Engineer: The target is outer membrane protein NlpB from Enterobacterales: MQSAADDTGLPMLVVRAPFNPVWQRLPGALEKVGMKVTDSTRSQGSMALTYKPLSDSSWQELGARDPQLVSGDYKLQVGDLDNRSSLQFIDPKGHTLTQSQNDALVAVFQAAFNK

The starting minibinder is: SPPEMSEEEAREVLRKYRLVLYKIQENGGSISALTPEEKALQQEFRENYGYYYIKHKKRFRRILKELKEEDES

A model of the two together, with the target as the first chain:
């Protein structure tokens, strides 16, 4: 898993796995980091999420740092890059994440996935 | 949530930003070669229209390609 930017410079998280296994595993991975899937449309690659930051002790138990994201309703767009998949988050205000926010979130997923 | 954006609205947005977006695409998504003014335009695009691009990538990429062909003719 790595932090990257798309062809317009928008932040994205790249997973080295095809769309189908990524889509199947995402709800579990998202819940580990405080993001609950409330709706999804596979044909559009979209998920609606509710984010509630974990407690300090829960972040510590994951071996992660609090990414400092606001609580609220997020959207996730999953892209098919053939042998890889892209994840792009939209915050509750309808903005894409900054590169710094994307980097912080990538670090959280790396901690959650490698344990 | 941002309102829906029509095909013509997307085209007008891309007309405003197309030159900086061409540079970014030619550089594989990197903004490091942009001038400060170009970086400010890319940031403006991201803050105001990034949601629409992410949601409708195929449509935006098609329109951007059409505009590039018009610029080169």
């Amino acid at each position: 898993m790595q932090s990257a930017a798309d062809d317009t410079g928008l932040p994205m998280l790249v997973v080295r796995a095809p769309f189908n296994p990524v889509w199947q595993r995402l709800p579990g991975a998202l819940e580990k980091v405080g993001m609950k899937v409330t709706d999804s449309t596979r044909s559009q690659g979209s998920m609606a999420l509710t984010y509630k930051p974990l407690s300090d002790s829960s972040w510590q138990e994951l071996g992660a740092r609090d990414p400092q994201l606001v609580s609220g309703d997020y959207k996730l767009q999953v892209g098919d890059l053939d042998n890889r998949s892209s994840l792009q988050f939209i915050d509750p205000k309808g903005h894409t994440l900054t590169q710094s926010q994307n980097d912080a979130l990538v670090a959280v997923f790396q901690a959650a996935f490698n344990k | 949530s941002p309102p829906e954006m029509s095909e013509e609205e997307a085209r007008e947005v891309l007309r405003k930003y197309r030159l900086v977006l061409y540079k970014i695409q030619e550089n594989g998504g990197s903004i490091s070669a942009l001038t400060p003014e170009e970086k400010a335009l890319q940031q403006e695009f991201r803050e105001n229209y990034g949601y629409y691009y992410i949601k409708h990538k195929k449509r935006f990429r098609r329109i951007l390609k059409e505009l590039k062909e018009e610029d080169e003719s």

All structures and binding effects here are computed, not measured.

The first variant puts alanine in place of the binder's Ser32, a loop residue with no lasting target contact. True or false: this weakens binding.

Analyst: False; predicted binding barely shifts. Alanine doesn't engage the target either, and the starting design remains the incumbent, the best so far.

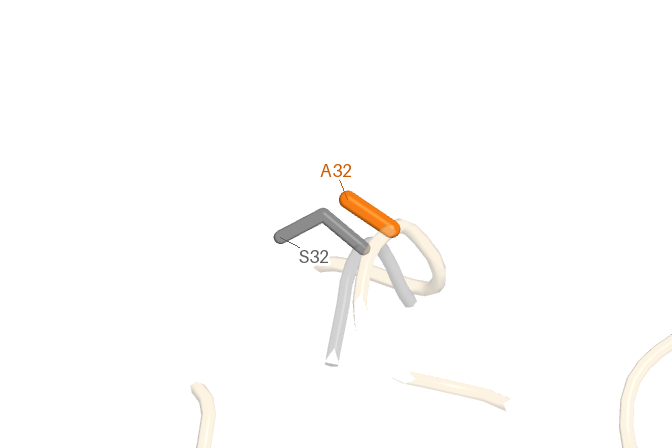
Alanine (orange) in place of Ser32 (gray), with no target residue (blue in close-ups) near enough to draw. Here and below, any dashes link polar atoms that lie close in one sampled model; the description keeps to bonds found in a majority of the models.

Engineer: Next is asparagine in place of both Ile24 and Ile54. Ile24, in helix 1, rests against target Thr8; Ile54, in helix 2, against target Leu10, Gln77, Gln88 and Thr96. Tell me whether this variant gains or loses affinity.

Analyst: It loses a great deal of predicted affinity, and no reliable bound arrangement emerges. Polar amides probably substitute poorly for hydrophobic packing, though either mutation could be responsible.

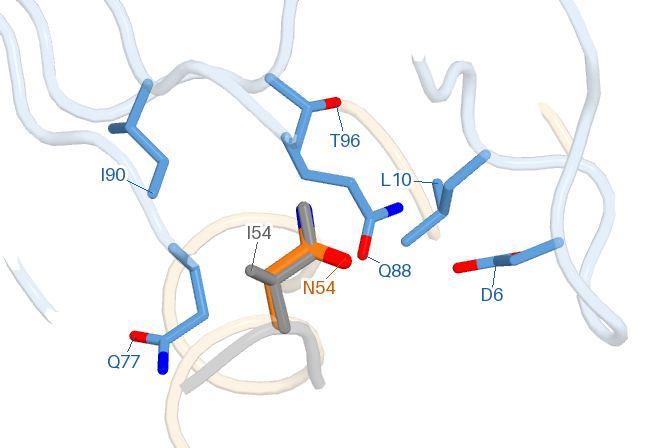
Asparagine in place of Ile54, overlaid on the incumbent's pose, with target Leu10, Gln77, Gln88 and Thr96.

Engineer: Take phenylalanine in place of Gly50, which grazes target Leu10 and Thr96 from helix 2, with serine in place of Ile54, which sits against those two and target Gln77 and Gln88. Would you keep this variant or drop it?

Analyst: Drop it; modelled binding suffers badly. The binder can't be placed with confidence. The ring may crowd the interface, or small, polar serine may give up isoleucine's packing, or both.

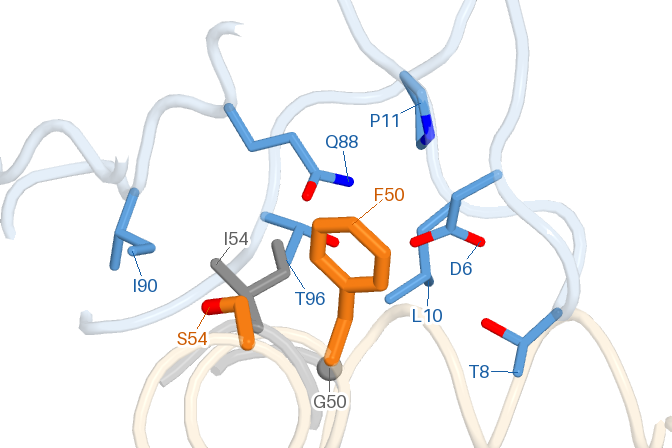
Serine in place of Ile54 and phenylalanine in place of Gly50, overlaid on the incumbent's pose, with target Leu10, Gln88, Ile90 and Thr96.

Engineer: Now asparagine in place of Leu21, which leans on target Thr8 from helix 1, and lysine in place of Gly29, a loop residue skimming target Ala5, Asp6, Asp7 and Gly9. I'm curious whether the target is held more firmly.

Analyst: No, far less firmly, by prediction. Asn21 still meets Thr8, and Lys29 lies against Asp6 and forms a salt bridge with Asp7. But the binder's Tyr53 loses its hydrogen bond to Asp7, and its Lys57 loses a salt bridge to Asp6. The new charge pair apparently can't offset those losses or leucine's removal, though neither mutation is isolated.

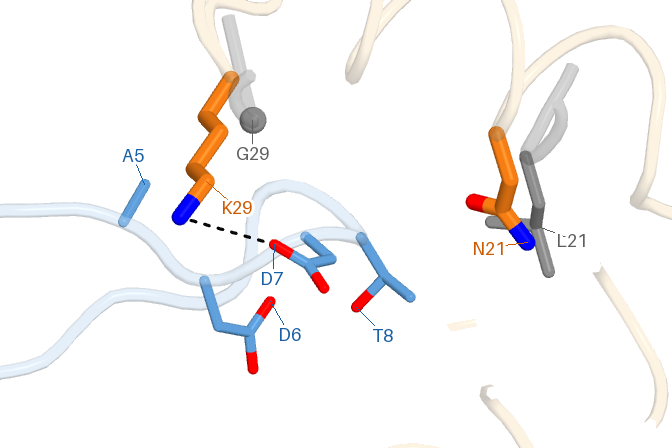
Lysine in place of Gly29 and asparagine in place of Leu21, with target Ala5, Asp6, Asp7 and Thr8.

Engineer: Is methionine in place of Lys55, a helix 2 residue just brushing target Gln77, an improvement over the incumbent?

Analyst: Yes, a predicted improvement, and it becomes the incumbent. Methionine also only brushes Gln77. Elsewhere, binder Ile54 gains contact with target Ile90, while binder Arg46 lets go of target Thr98 and the Thr96 backbone. The helix may settle differently, but methionine's own contacts don't explain the gain.

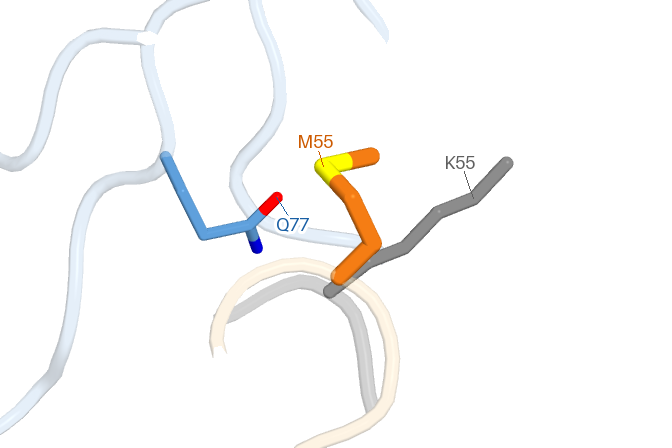
Methionine in place of Lys55, with target Gln77.

Engineer: Also in helix 2, take histidine in place of Gln42 and valine in place of Ile54. Gln42 hydrogen-bonds to the backbone of target Thr8 and Gly9; Ile54 now touches target Leu10, Gln77, Gln88, Ile90 and Thr96. True or false: this makes a weaker binder.

Analyst: False, it is predicted to be stronger, and both mutations carry forward. His42 keeps the Thr8 backbone bond and rests on Gly9, while Val54 retains Gln77, Gln88 and Ile90. Binder Gln25 gains a hydrogen bond to target Asp7, and binder Phe45 moves from target Thr8 to Leu10. Unlike asparagine or serine, valine stays hydrophobic, which plausibly preserves the packing, but neither mutation can claim the credit alone.

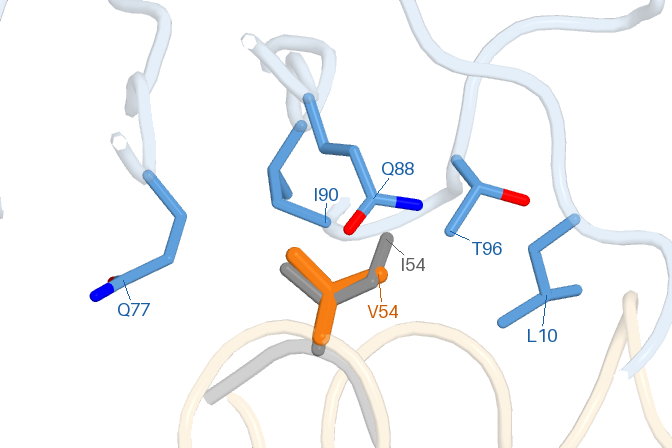
Valine in place of Ile54, with target Leu10, Gln77, Gln88, Ile90 and Thr96.

Engineer: Tell me whether affinity rises or falls with arginine in place of Lys65, in helix 3 and without steady target contact.

Analyst: Neither; computed affinity is essentially unchanged. Arginine keeps the charge and also stays off the target. The incumbent stands.

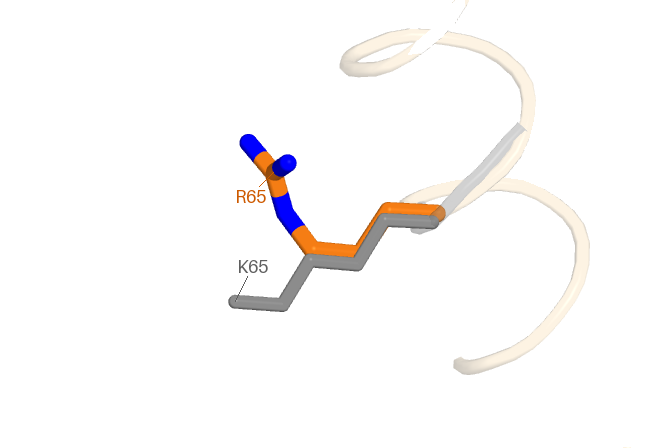
Arginine in place of Lys65, with no target residue close enough to show.

Engineer: Would you keep or drop alanine in place of Glu69, another helix 3 residue outside the interface?

Analyst: Either way; expected binding hardly moves, so Glu69 stays. Alanine finds no contact, and the lost charge probably sits too far away to matter.

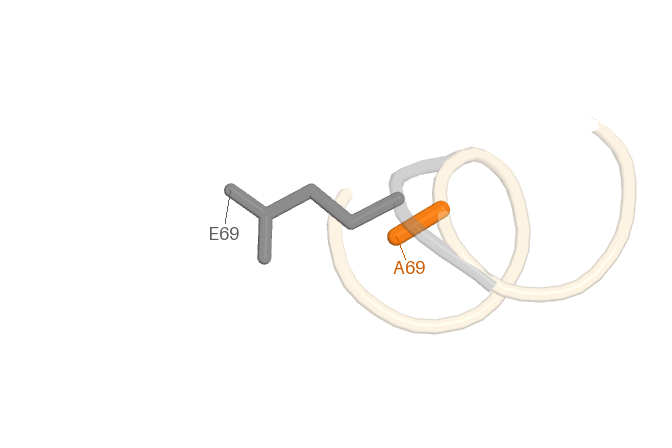
Alanine in place of Glu69, with no target residue nearby.

Engineer: Consider glutamine in place of Leu21, the helix 1 residue against target Thr8. Does it hold the target more firmly than the incumbent does?

Analyst: No, much less firmly in the prediction. Gln21 still touches Thr8 and even hydrogen-bonds to its backbone, and binder Arg46 regains target Thr98. However, binder Gln25 loses target Asp7, and binder Phe45 loses target Leu10. Both variants with an amide at position 21 fare badly, suggesting that nonpolar packing here is worth more than an added hydrogen bond.

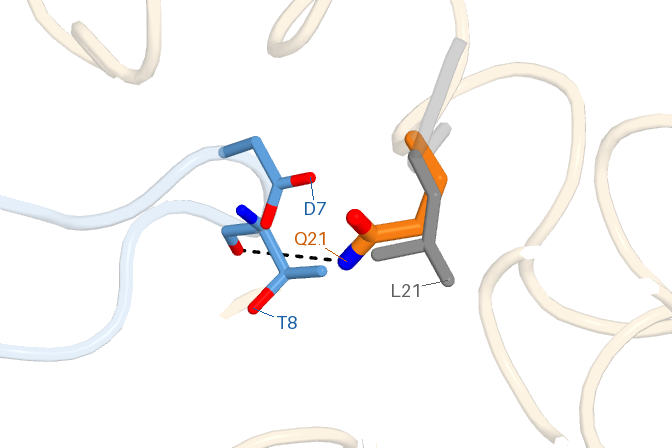
Glutamine in place of Leu21, with target Asp7 and Thr8.

Engineer: The binder's Arg61, in helix 3, forms a salt bridge with target Asp7. Is tyrosine in place of Arg61 an improvement?

Analyst: No, it's a large step backward in modelled binding. Tyrosine lies against Asp7 but offers the carboxylate no positive charge, so the lost salt bridge is the likely cause.

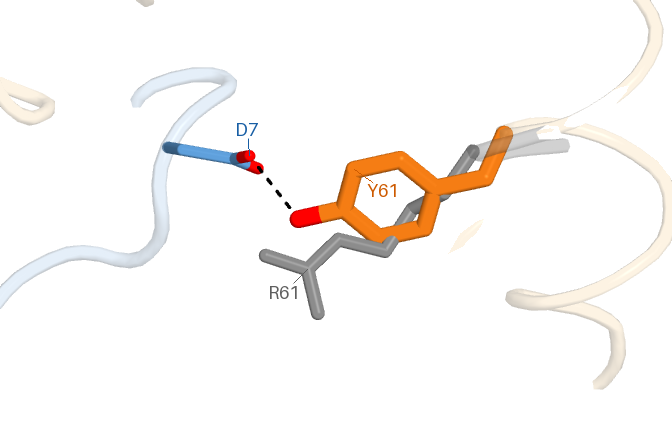
Tyrosine in place of Arg61, with target Asp7.

Engineer: Next, in helix 2, come leucine in place of His42 and glutamine in place of Tyr51. His42 bonds to the target's Thr8 backbone and touches Gly9; Tyr51 hydrogen-bonds to target Lys75 and covers Ile90 and Gly94. True or false: binding weakens.

Analyst: True, it is predicted to be far weaker. Leu42 scarcely reaches Thr8. Gln51 keeps Ile90 and Gly94 and bonds to the Gly94 backbone, but loses Lys75. Binder Gln25 also loses its bond to target Asp7, and binder Phe45 its contact with target Leu10. Leucine's side chain can't hydrogen-bond and glutamine lacks a broad ring, so either mutation could be costly.

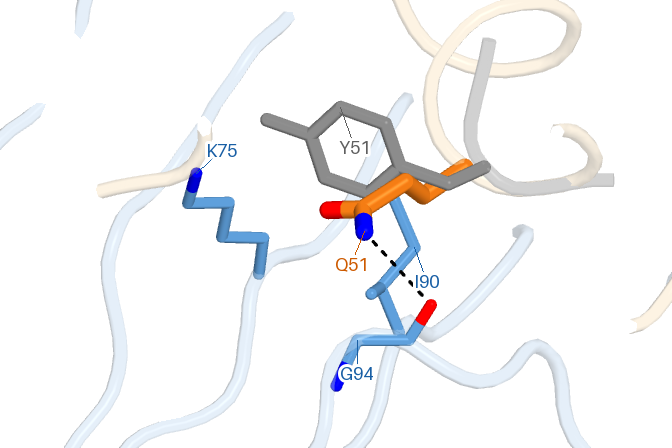
Glutamine in place of Tyr51, with target Lys75, Ile90 and Gly94.

Engineer: Tell me whether the binder gains or loses affinity with glycine in place of Ser1, which grazes target Lys75 from the N-terminal loop.

Analyst: Neither; predicted affinity is about the same, and the incumbent stays. Glycine makes no steady contact, suggesting that serine's faint one contributes little.

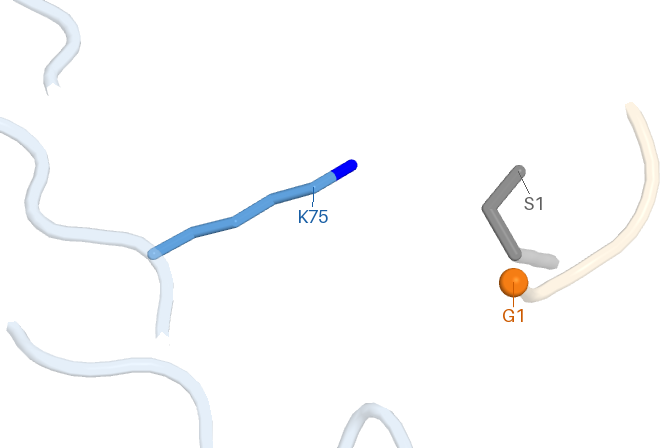
Glycine in place of Ser1, with target Lys75.

Engineer: Take serine in place of Thr35, a loop residue off the interface, with tryptophan in place of Phe45, which meets target Leu10 from helix 2. Keep or drop?

Analyst: Keep it; computed binding improves, and both mutations enter the incumbent. Trp45 nestles against target Thr8 and hydrogen-bonds to it, while Ser35 stays out of contact. Tryptophan offers an aromatic face plus an NH donor that phenylalanine lacks. That may explain the gain, although no variant separates the two mutations.

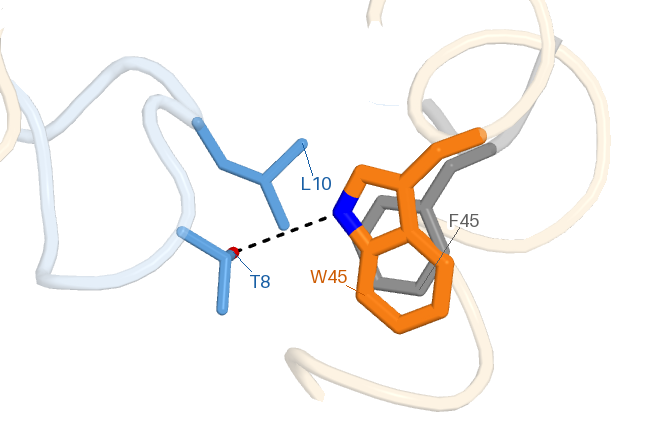
Tryptophan in place of Phe45, with target Thr8 and Leu10.

Engineer: The binder's Gln25, in helix 1, touches target Asp7 and hydrogen-bonds to it. I'm curious whether arginine in place of Gln25 binds the target more firmly.

Analyst: No, about as firmly, by prediction, so Gln25 stays. Arginine only grazes Asp7, and no salt bridge forms despite the opposite charges.

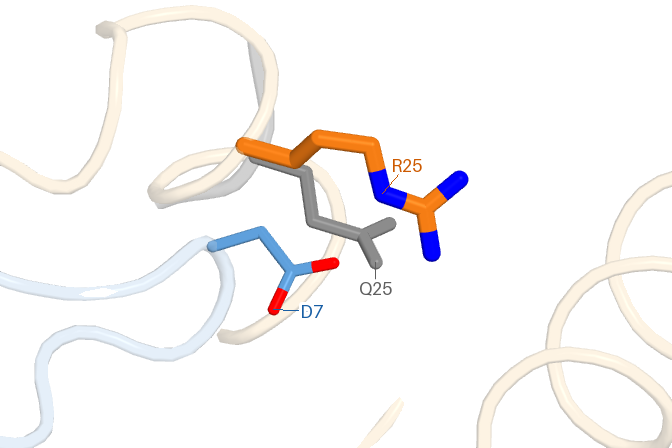
Arginine in place of Gln25, with target Asp7.

Engineer: Is histidine in place of Gln25, that same partner of target Asp7, an improvement over the incumbent?

Analyst: No, it's on par in modelled binding and isn't carried forward. Histidine rests against Asp7 without the hydrogen bond. Both replacements give up that bond at no evident cost, so it seems dispensable.

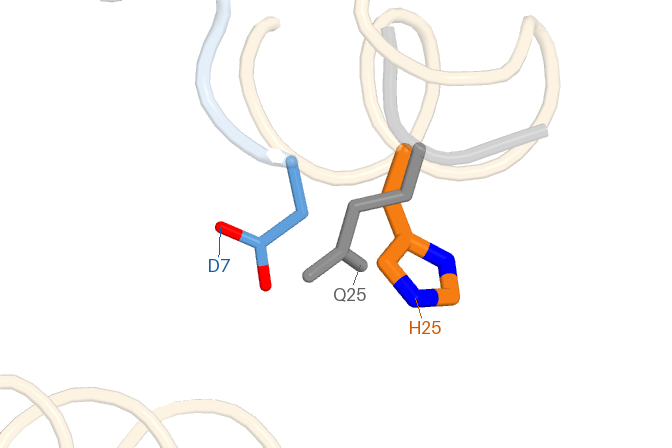
Histidine in place of Gln25, with target Asp7.

Engineer: Now leucine in place of Arg15 and aspartate in place of Glu26, both in helix 1 without steady target contact. True or false: this makes a weaker binder.

Analyst: False; expected binding barely shifts, probably because neither new residue engages the target. The incumbent is unchanged.

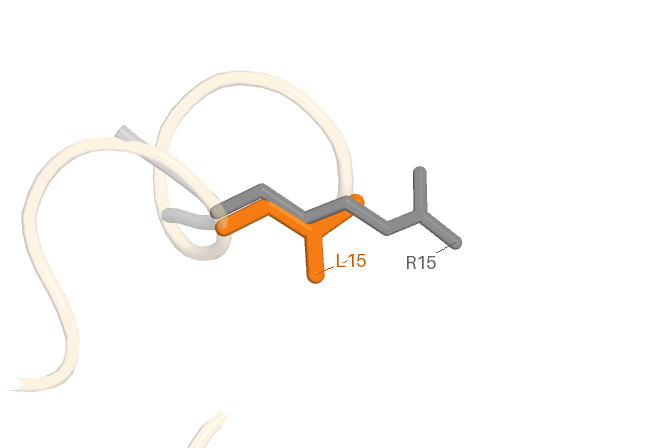
Leucine in place of Arg15, with no target residue in range.

Engineer: Pair leucine in place of Arg15 with glutamine in place of Ser73, in the binder's C-terminal loop. Neither original residue holds onto the target. Is affinity gained or lost?

Analyst: Neither; computed affinity stays about level. Both replacements remain off the interface, and neither is kept.

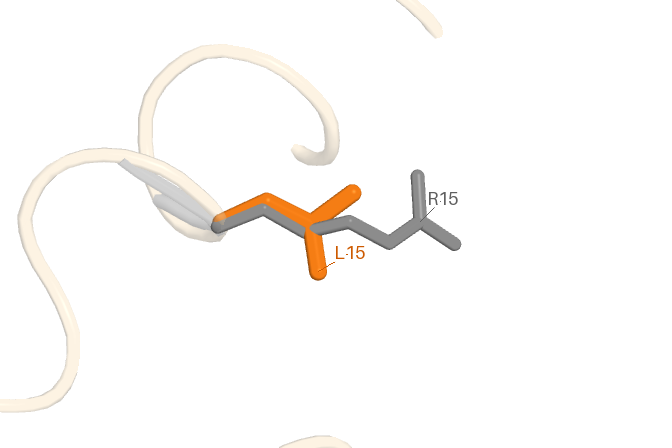
Leucine in place of Arg15, again with no target residue near enough to draw.

Engineer: Which design is best overall?

Analyst: The incumbent, which is predicted to bind far better than the starting design. It carries serine in place of Thr35, histidine in place of Gln42, tryptophan in place of Phe45, valine in place of Ile54 and methionine in place of Lys55.

Its sequence is: SPPEMSEEEAREVLRKYRLVLYKIQENGGSISALSPEEKALHQEWRENYGYYYVMHKKRFRRILKELKEEDES

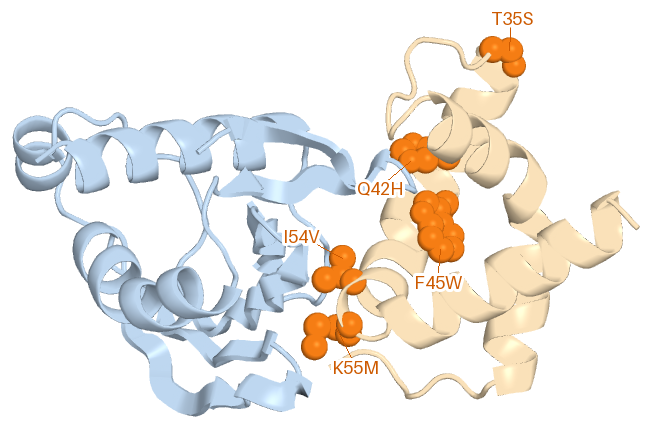
The final complex, with the target pale blue, the binder pale orange and side chains that differ from the start as orange spheres.

Engineer: What does this target want from a binder?

Analyst: The predictions favor a grip on the target's stretch from Asp6 to Leu10. Its acidic residues suit positive charges and hydrogen-bond donors: binder Lys57 pairs with Asp6, while binder Arg61 and Tyr53 engage Asp7. Target Thr8 suits hydrophobic and aromatic neighbours, here the binder's Leu21, Ile24, Trp45 and Tyr53, with hydrogen bonds from His42 and Trp45. Binder Arg46 and Tyr53 cover target Leu10.

On the target's strands, they favor a branched hydrophobic residue at binder position 54, against Gln77, Gln88 and Ile90. Binder Tyr51 adds a ring over target Ile90 and Gly94 and a bond to Lys75. Methionine is favored over lysine at binder position 55, for reasons the contacts leave unclear.

The clearest things to avoid in the binder are a polar amide at 21 and losing the positive charge at 61. Paired mutations also cast doubt on polar residues at 24 and 54, bulk at 50, leucine at 42 and glutamine at 51. Position 25 tolerates arginine or histidine, and variants that change only residues away from the interface leave predicted binding about where it is.